Designing a nanobody against an NAD(P)H-dependent FMN reductase

The starting design is a 126-residue nanobody modelled against an NAD(P)H-dependent FMN reductase from the Terrabacteria group. All structures and binding effects here are predicted by computer, and none has been measured.

Target sequence: MSKLNIGIILGSTRQGRLSPQVGEWVKKVADGRNDANYEIVDIVDYKLPFFGEADATEQAKAWNEKLFALDGFVFIAQEYNHSITGALKNAIDYAREAWNNKAAGIVSYGSVGGARAAEHLRGILGEVSVADVRVQVALSLFTDFENMSVFKPADLHLTNLNAMLDQVIAWSGALKTIR

Starting nanobody: QVQLVESGGGLVQAGGSLRLSCAVSGRISDDVLLGWFRQAPGKEREFVATIVVFRNLLLYADSVKGRFTISRDTAKNMVFLQMNSLKIEDTALYYCAVIEIPLKAPRRAYELNHYWGQGTQVTVSS

Co-folded model of the target and the binder:
Amino acid sequence: MSKLNIGIILGSTRQGRLSPQVGEWVKKVADGRNDANYEIVDIVDYKLPFFGEADATEQAKAWNEKLFALDGFVFIAQEYNHSITGALKNAIDYAREAWNNKAAGIVSYGSVGGARAAEHLRGILGEVSVADVRVQVALSLFTDFENMSVFKPADLHLTNLNAMLDQVIAWSGALKTIR
Amino acid sequence: QVQLVESGGGLVQAGGSLRLSCAVSGRISDDVLLGWFRQAPGKEREFVATIVVFRNLLLYADSVKGRFTISRDTAKNMVFLQMNSLKIEDTALYYCAVIEIPLKAPRRAYELNHYWGQGTQVTVSS
Repeated sequence: MSKLNIGIILGSTRQGRLSPQVGEWVKKVADGRNDANYEIVDIVDYKLPFFGEADATEQAKAWNEKLFALDGFVFIAQEYNHSITGALKNAIDYAREAWNNKAAGIVSYGSVGGARAAEHLRGILGEVSVADVRVQVALSLFTDFENMSVFKPADLHLTNLNAMLDQVIAWSGALKTIR
Repeated sequence: QVQLVESGGGLVQAGGSLRLSCAVSGRISDDVLLGWFRQAPGKEREFVATIVVFRNLLLYADSVKGRFTISRDTAKNMVFLQMNSLKIEDTALYYCAVIEIPLKAPRRAYELNHYWGQGTQVTVSS
């Protein structure tokens, strides 16, 4: 049985975004587990215009092909105004079937750990038939970043990250058997 | 021990409806897929519909989406499959199943335990 392919989706696109630092930390920890193939999936690279505003046939094709190849996801979700970023929501809206019957974990960050973004994302993932696992990682802009710009996660987050990844792998493997 | 007993199968004309029931005895955790599979003659068993129990998320195979509805009565420990707009290709032996996800075994995080009923036959005629 081949290893699962897990996409670590960077959920922000603005200049100066912190999601690449968080994503690299997740990938470093995940690669050390030797349980799946982990890949950074940066939505910036797919150049998705605001949904419905332009002919994005090739961009949508590339995005959907990437998602179809993945068995599960880890979302790196920055909180903007009580929710996920508009960029992440836009990327979710560009696919339908490619999300279906897969599992995901959530790593959120913000002034209150990105908790509201995480809860909103769970509702969105339910709509696209993604099983969001119970354990999540919530990172504080005040305690897990220096000067709210350099990612320095507290060691306690490693326990939750590994527990979350255990659940992502277990559920992604189970759901692969029904696809 | 989990035991699963299906009922409600039978002969039905194409376009008709049928409701399958599954009585679940024994304890099940929330870390399960609880649902239905089917096996047509000469084919492998295939997924039909399931509930991701801890999330109460309903998942369907593409071939049945929009026609079949899975539901659960937790108080009576029953799971149901409402099958509408039946087609000849829906003819199969339908199994109720519980698939346990072993979250406590990190090195074998997706090694699965399966429990199956005996199945109930659904035959769709033209």

Numbering runs sequentially along each chain, without an antibody scheme. The nanobody covers the target's last helix and the strand beside it. Its Leu33 (CDR1), Val52 and Phe54 (CDR2) and Ile101 (CDR3) gather around target Trp171, while its Tyr110, Leu112 and framework Phe37 and Phe47 also lie against the helix. Binder Leu57 and Leu59 rest by target Ser129. Two salt bridges join binder Asp31 to target Arg134 and binder Arg55 to target Asp132.

Mutations are always in the binder. Each design is compared with the current lead, initially the starting design.

1. If Arg108His, at a CDR3 position with no steady target contact, were the only difference from the current lead, would binding remain the same? No, it is predicted to fall sharply, and no reliable pose emerges. The contacts do not explain this. Arg108 stays.

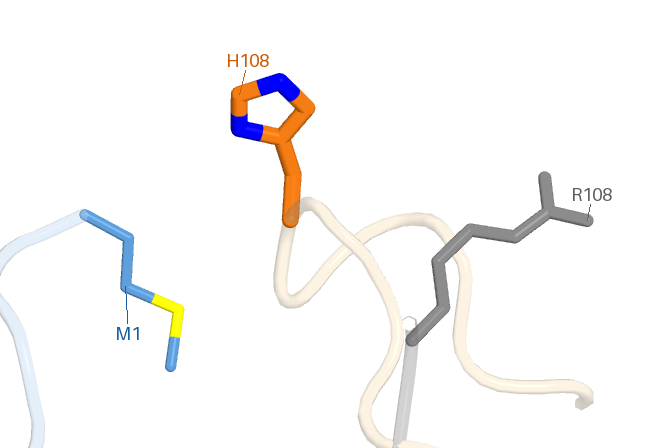
Arg108His near target Met1, with the old side chain gray, the new one orange and the target's residues blue. Dashes in these pictures mark polar contacts in a single prediction; the text counts only contacts that most of the models share.

2. What happens to binding with Asp30Arg, Leu59Ser and Tyr110Leu? Asp30 in CDR1 grazes target Arg134, Leu59 rests on target Asn101 and Ser129, and Tyr110 covers target Ala170 and Gly173. Predicted binding deteriorates badly, with no dependable placement, so the lead stands. Arginine may repel Arg134, and both smaller side chains may give up packing, but these effects cannot be separated.

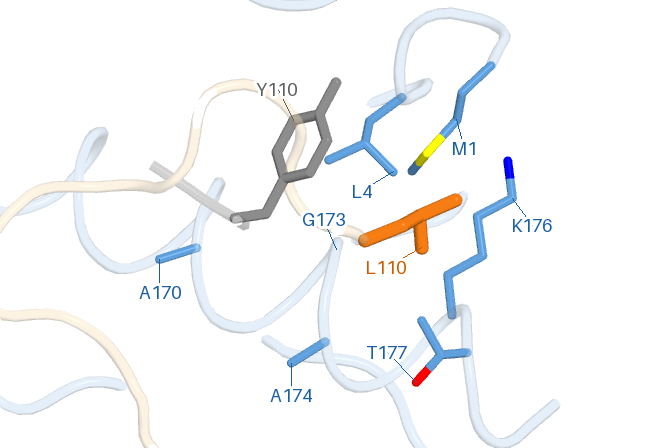
Tyr110Leu with target residues including Ala170, Gly173 and Ala174.

3. Can I order Leu33Val, Phe54Leu, Leu59Gln and Ala109Met without worrying about losing binding? Leu33 meets target Trp171 and Leu175, Phe54 meets target Val133, Arg134 and Trp171, Leu59 lies by target Asn101 and Ser129, and Ala109 in CDR3 has no steady partner. No, a steep drop is predicted, and the pose becomes uncertain. Shrinking two side chains around Trp171 may loosen the hydrophobic centre. None of the four is kept.

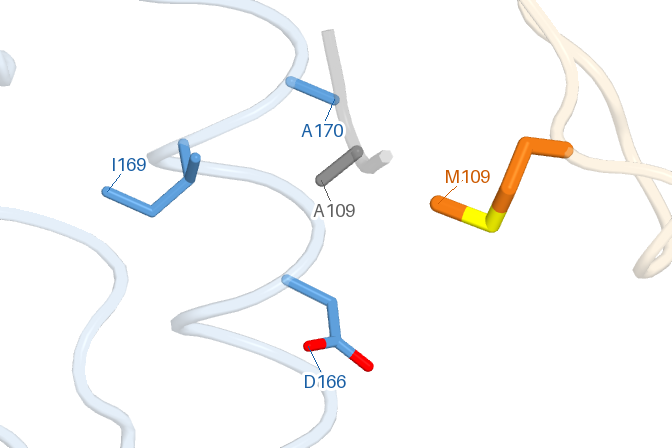
Ala109Met beside target Asp166, Ile169 and Ala170.

4. True or false: Leu58Pro, Ile101Val and Ala109Thr together strengthen binding? Leu58 in CDR2 and Ala109 lack steady contacts, while Ile101 sits on target Ala170, Trp171 and Ala174. True, predicted binding improves, and this design becomes the current lead. Val101 keeps the same partners, while Pro58 brushes target Ser129 and Thr109 brushes target Met1. Binder Asp30 gains a salt bridge to target Arg134, and binder Phe37 leaves target Ile178. Proline may stiffen CDR2 and valine may fit the helix more snugly, though neither is tested alone.

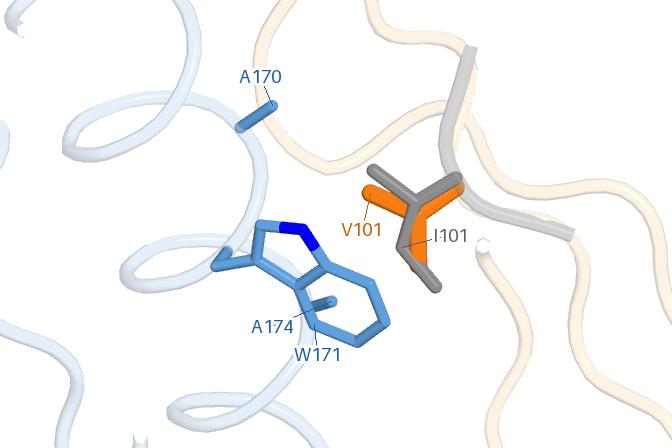
Ile101Val against target Ala170, Trp171 and Ala174.

5. Would Asp30Leu, Phe54Pro, Leu59Phe and Val101Thr be expected to raise or lower binding? Asp30 pairs with target Arg134, and Phe54 spans target Asp132 to Arg134 and Trp171. Leu59 touches target Asn101 and Ser129, and Val101 touches target Ala170, Trp171 and Ala174. Lower it greatly, by prediction, with no trustworthy pose. The design removes a charge pair and an aromatic ring and puts a hydroxyl in a nonpolar spot, any of which could hurt. The lead is unchanged.

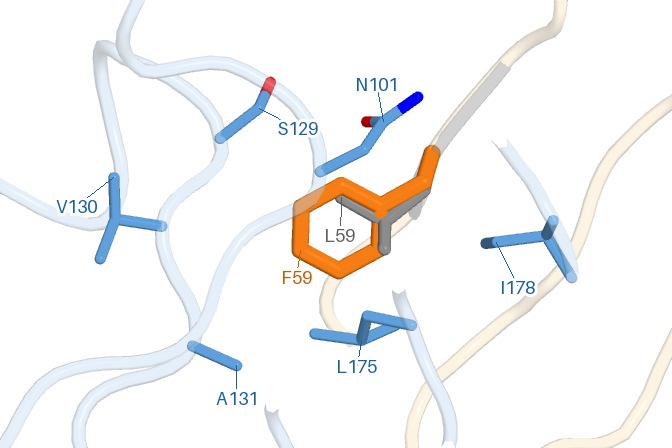
Leu59Phe with target residues including Asn101, Ser129 and Ala131.

6. If Leu33Ile, Phe54Ile and Val101Tyr, all at positions touching target Trp171, were the only differences, would binding remain the same? No, computed binding decreases severely and the nanobody finds no convincing position. Tyrosine may crowd the helix, and the isoleucines may fit poorly, which suggests that shape matters as well as hydrophobicity. All three are dropped.

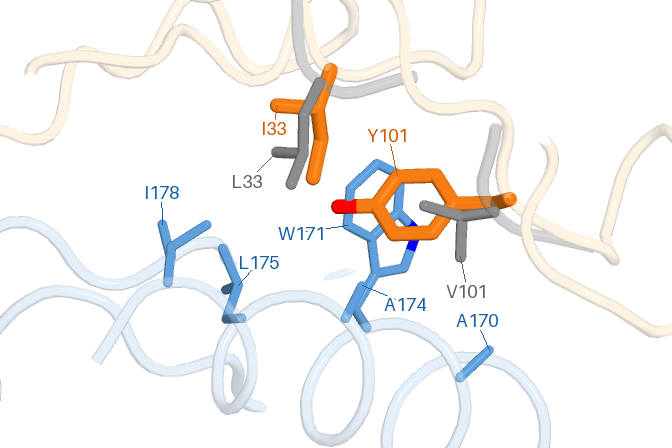
Val101Tyr and Leu33Ile around target Ala170, Trp171, Ala174 and Leu175.

7. What happens with Arg55Lys, Leu103Phe and Tyr110Gly? Arg55 in CDR2 pairs with target Asp132 and hydrogen-bonds to the backbone of target Arg122. In CDR3, Leu103 lies on target Gln167 and Trp171, and Tyr110 on target Met1, Leu4 and Gly173. Modelled binding deteriorates heavily, without a reliable pose, and the lead stays. Lysine keeps the charge but may not reach both partners as arginine's broad tip does, and glycine removes a whole ring's packing.

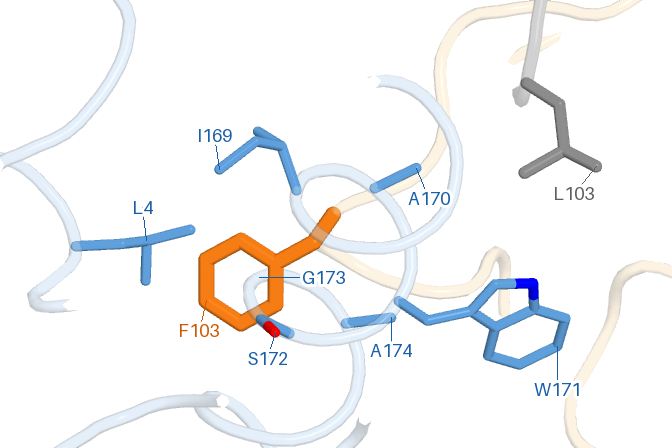
Leu103Phe with target residues including Ala170, Trp171 and Ala174.

8. Can I safely order Lys104Asp, a charge reversal at a CDR3 position with no steady contact? No, binding is expected to drop steeply, and the modelled pose changes. Asp104 now forms a salt bridge with target Arg116 and hydrogen bonds with target Asn81 and Ser111, but sits near the like charge of target Glu79. New contacts on another surface need not mean a better complex. Lys104 is retained.

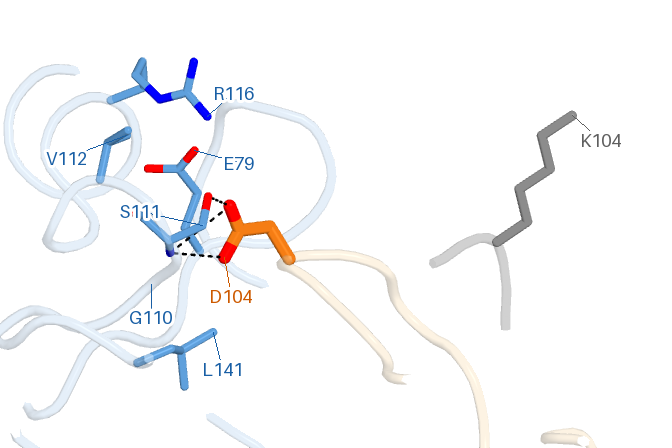
Lys104Asp with target residues including Glu79, Ser111 and Arg116.

9. True or false: Asp31Asn, Leu103Ile, Arg108His and His114Tyr strengthen binding? Asp31 pairs with target Arg134, Leu103 lies on target Gln167 and Trp171, and CDR3's Arg108 and His114 have no steady partners. True, computed binding improves, and all four enter the current lead. Asn31 loses the salt bridge and grazes target Trp171, Ile103 and Tyr114 lightly touch target Asp166 and Thr177 respectively, and His108 has no steady contact. These contacts do not explain the gain. Arg108His fared badly alone in design 1, so its effect seems to depend on the surrounding sequence.

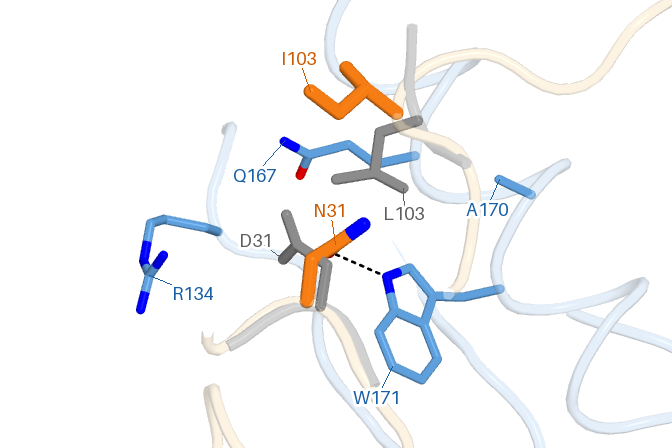
Leu103Ile and Asp31Asn with target Arg134, Gln167, Ala170 and Trp171.

10. Would Pro106Ala, at a CDR3 position without steady target contact, raise or lower binding? Neither, as predicted binding stays about level. Alanine also has no steady partner, and the loop apparently tolerates losing proline's rigidity. The lead keeps Pro106.

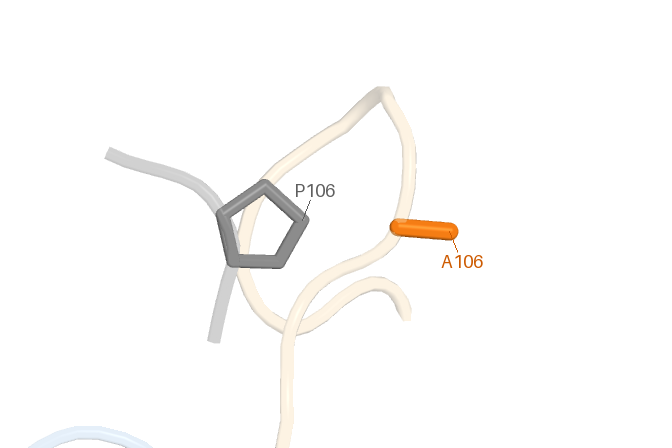
Pro106Ala, with no target residue close enough to be drawn.

11. If Val32Thr, Thr50Gly and Pro58Gly were the only differences, would binding remain the same? Val32 in CDR1 skims target Trp171, while Thr50 and Pro58 in CDR2 skim target Ile178 and Ser129 respectively. No, a large decrease is predicted, with no settled pose. Little direct contact is at stake, so the two glycines may instead make CDR2 too flexible. The lead stands.

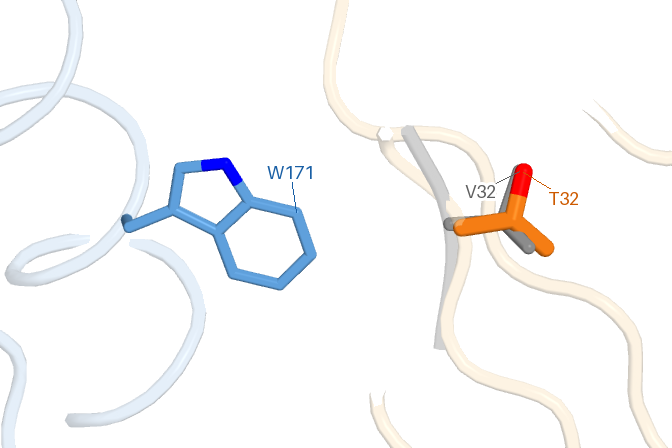
Val32Thr beside target Trp171.

12. What happens with Asn31Arg, Leu33Val, Val52Leu and Phe54Tyr? Asn31 only grazes target Trp171. The other three press against it, with Leu33 also on target Leu175, Val52 on target Ala131, and Phe54 on target Asp132 and Val133. Predicted binding deteriorates sharply and the pose shifts. Val33 rests on target Asn147, Leu52 just reaches it, and Arg31 and Tyr54 have no steady partners. Reshaping so much of the cluster probably spoils its fit around Trp171, and the design is set aside.

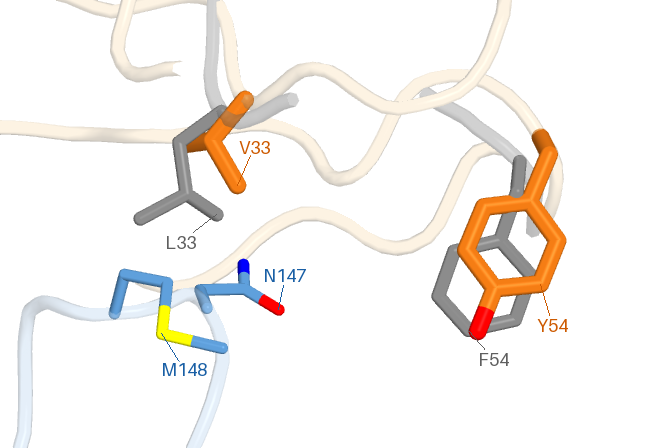
Phe54Tyr and Leu33Val with target Asn147 and Met148.

13. Can I order Leu33Tyr, Leu59Phe and Val101Ala without risking binding? Leu33 contacts target Trp171 and Leu175, Leu59 contacts target Asn101 and Ser129, and Val101 contacts target Ala170, Trp171 and Ala174. No, the prediction is much weaker binding and no dependable pose. The rings may be too bulky, while alanine may leave a gap. The lead is unchanged.

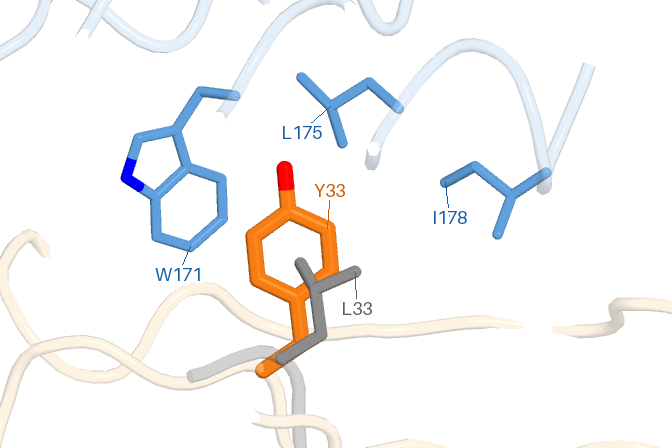
Leu33Tyr with target Trp171, Leu175 and Ile178.

14. True or false: Val101Met, replacing the valine on target Ala170, Trp171 and Ala174, strengthens binding? False, predicted binding gets much weaker. Methionine keeps Ala170 and Trp171 but trades Ala174 for target Gln167. This lone change suggests that a compact, branched hydrophobic side chain suits the helix face better than a long, flexible one. Val101 stays.

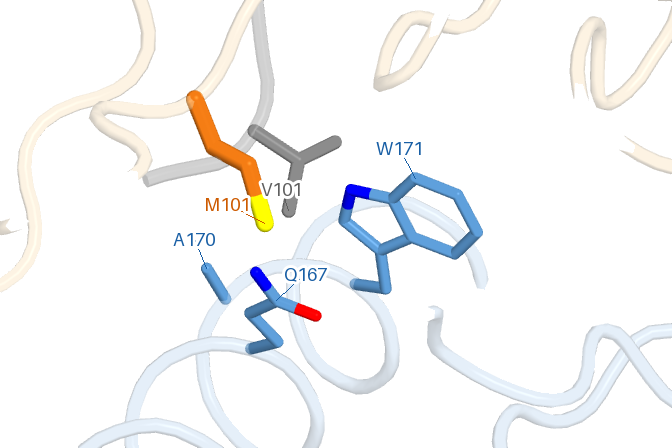
Val101Met against target Gln167, Ala170 and Trp171.

15. Would Pro102Lys, at a CDR3 position that just brushes target Ala170, raise or lower binding? Raise it, according to the prediction, and it joins the current lead. Lys102 has no steady contact itself. However, binder His108 now lies against target Arg33 and hydrogen-bonds to it and to target Asp166, while binder Val101 leaves target Ala174. Removing proline probably lets CDR3 settle differently, making the benefit indirect.

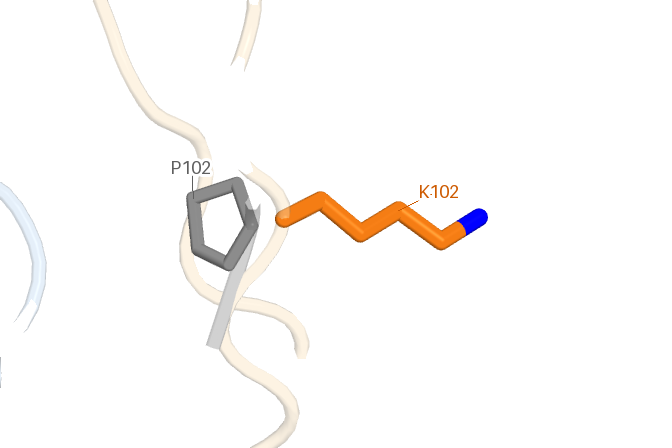
Pro102Lys, with no target residue near enough to be shown.

Design 15 is the best overall, with a confidently modelled interface and far better predicted binding than the start. It carries Asp31Asn, Leu58Pro, Ile101Val, Pro102Lys, Leu103Ile, Arg108His, Ala109Thr and His114Tyr.

Final nanobody: QVQLVESGGGLVQAGGSLRLSCAVSGRISDNVLLGWFRQAPGKEREFVATIVVFRNLPLYADSVKGRFTISRDTAKNMVFLQMNSLKIEDTALYYCAVIEVKIKAPRHTYELNYYWGQGTQVTVSS

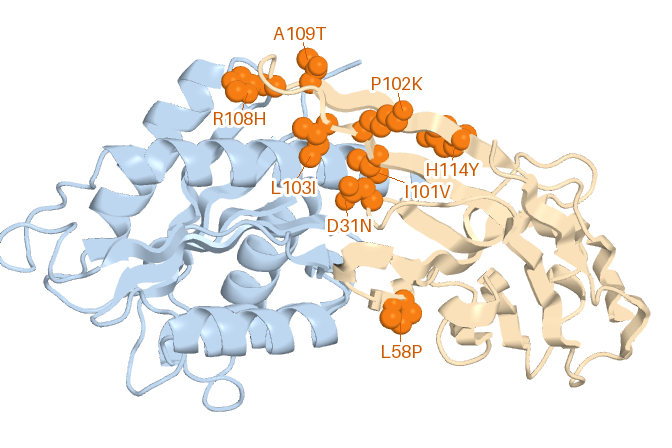
The final complex, with the target pale blue, the binder pale orange and side chains that differ from the start as orange spheres.

What does this target want from a binder? The predictions favor a closely fitted hydrophobic cluster around target Trp171, made of binder Leu33, Val52, Phe54 and a compact, branched Val101. Binder Ile103, Tyr110, Leu112 and Phe47 extend the packing along the helix, and Leu57 and Leu59 cover the region around target Ser129.

At the edges, the favored design pairs binder Asp30 with target Arg134 and binder Arg55 with target Asp132. Hydrogen bonds link binder His108 to target Arg33 and Asp166, and binder Tyr60 and Lys65 to target Asn101 and Asn100 respectively.

The predictions argue against methionine at binder position 101 and aspartate at 104. Less certainly, since these changes came in groups, they disfavor replacing Leu33, Phe54, Leu59 or Tyr110, or adding glycines to CDR2. They favor keeping the central cluster nearly intact while varying nearby loop positions, checking each mutation in the sequence that will carry it.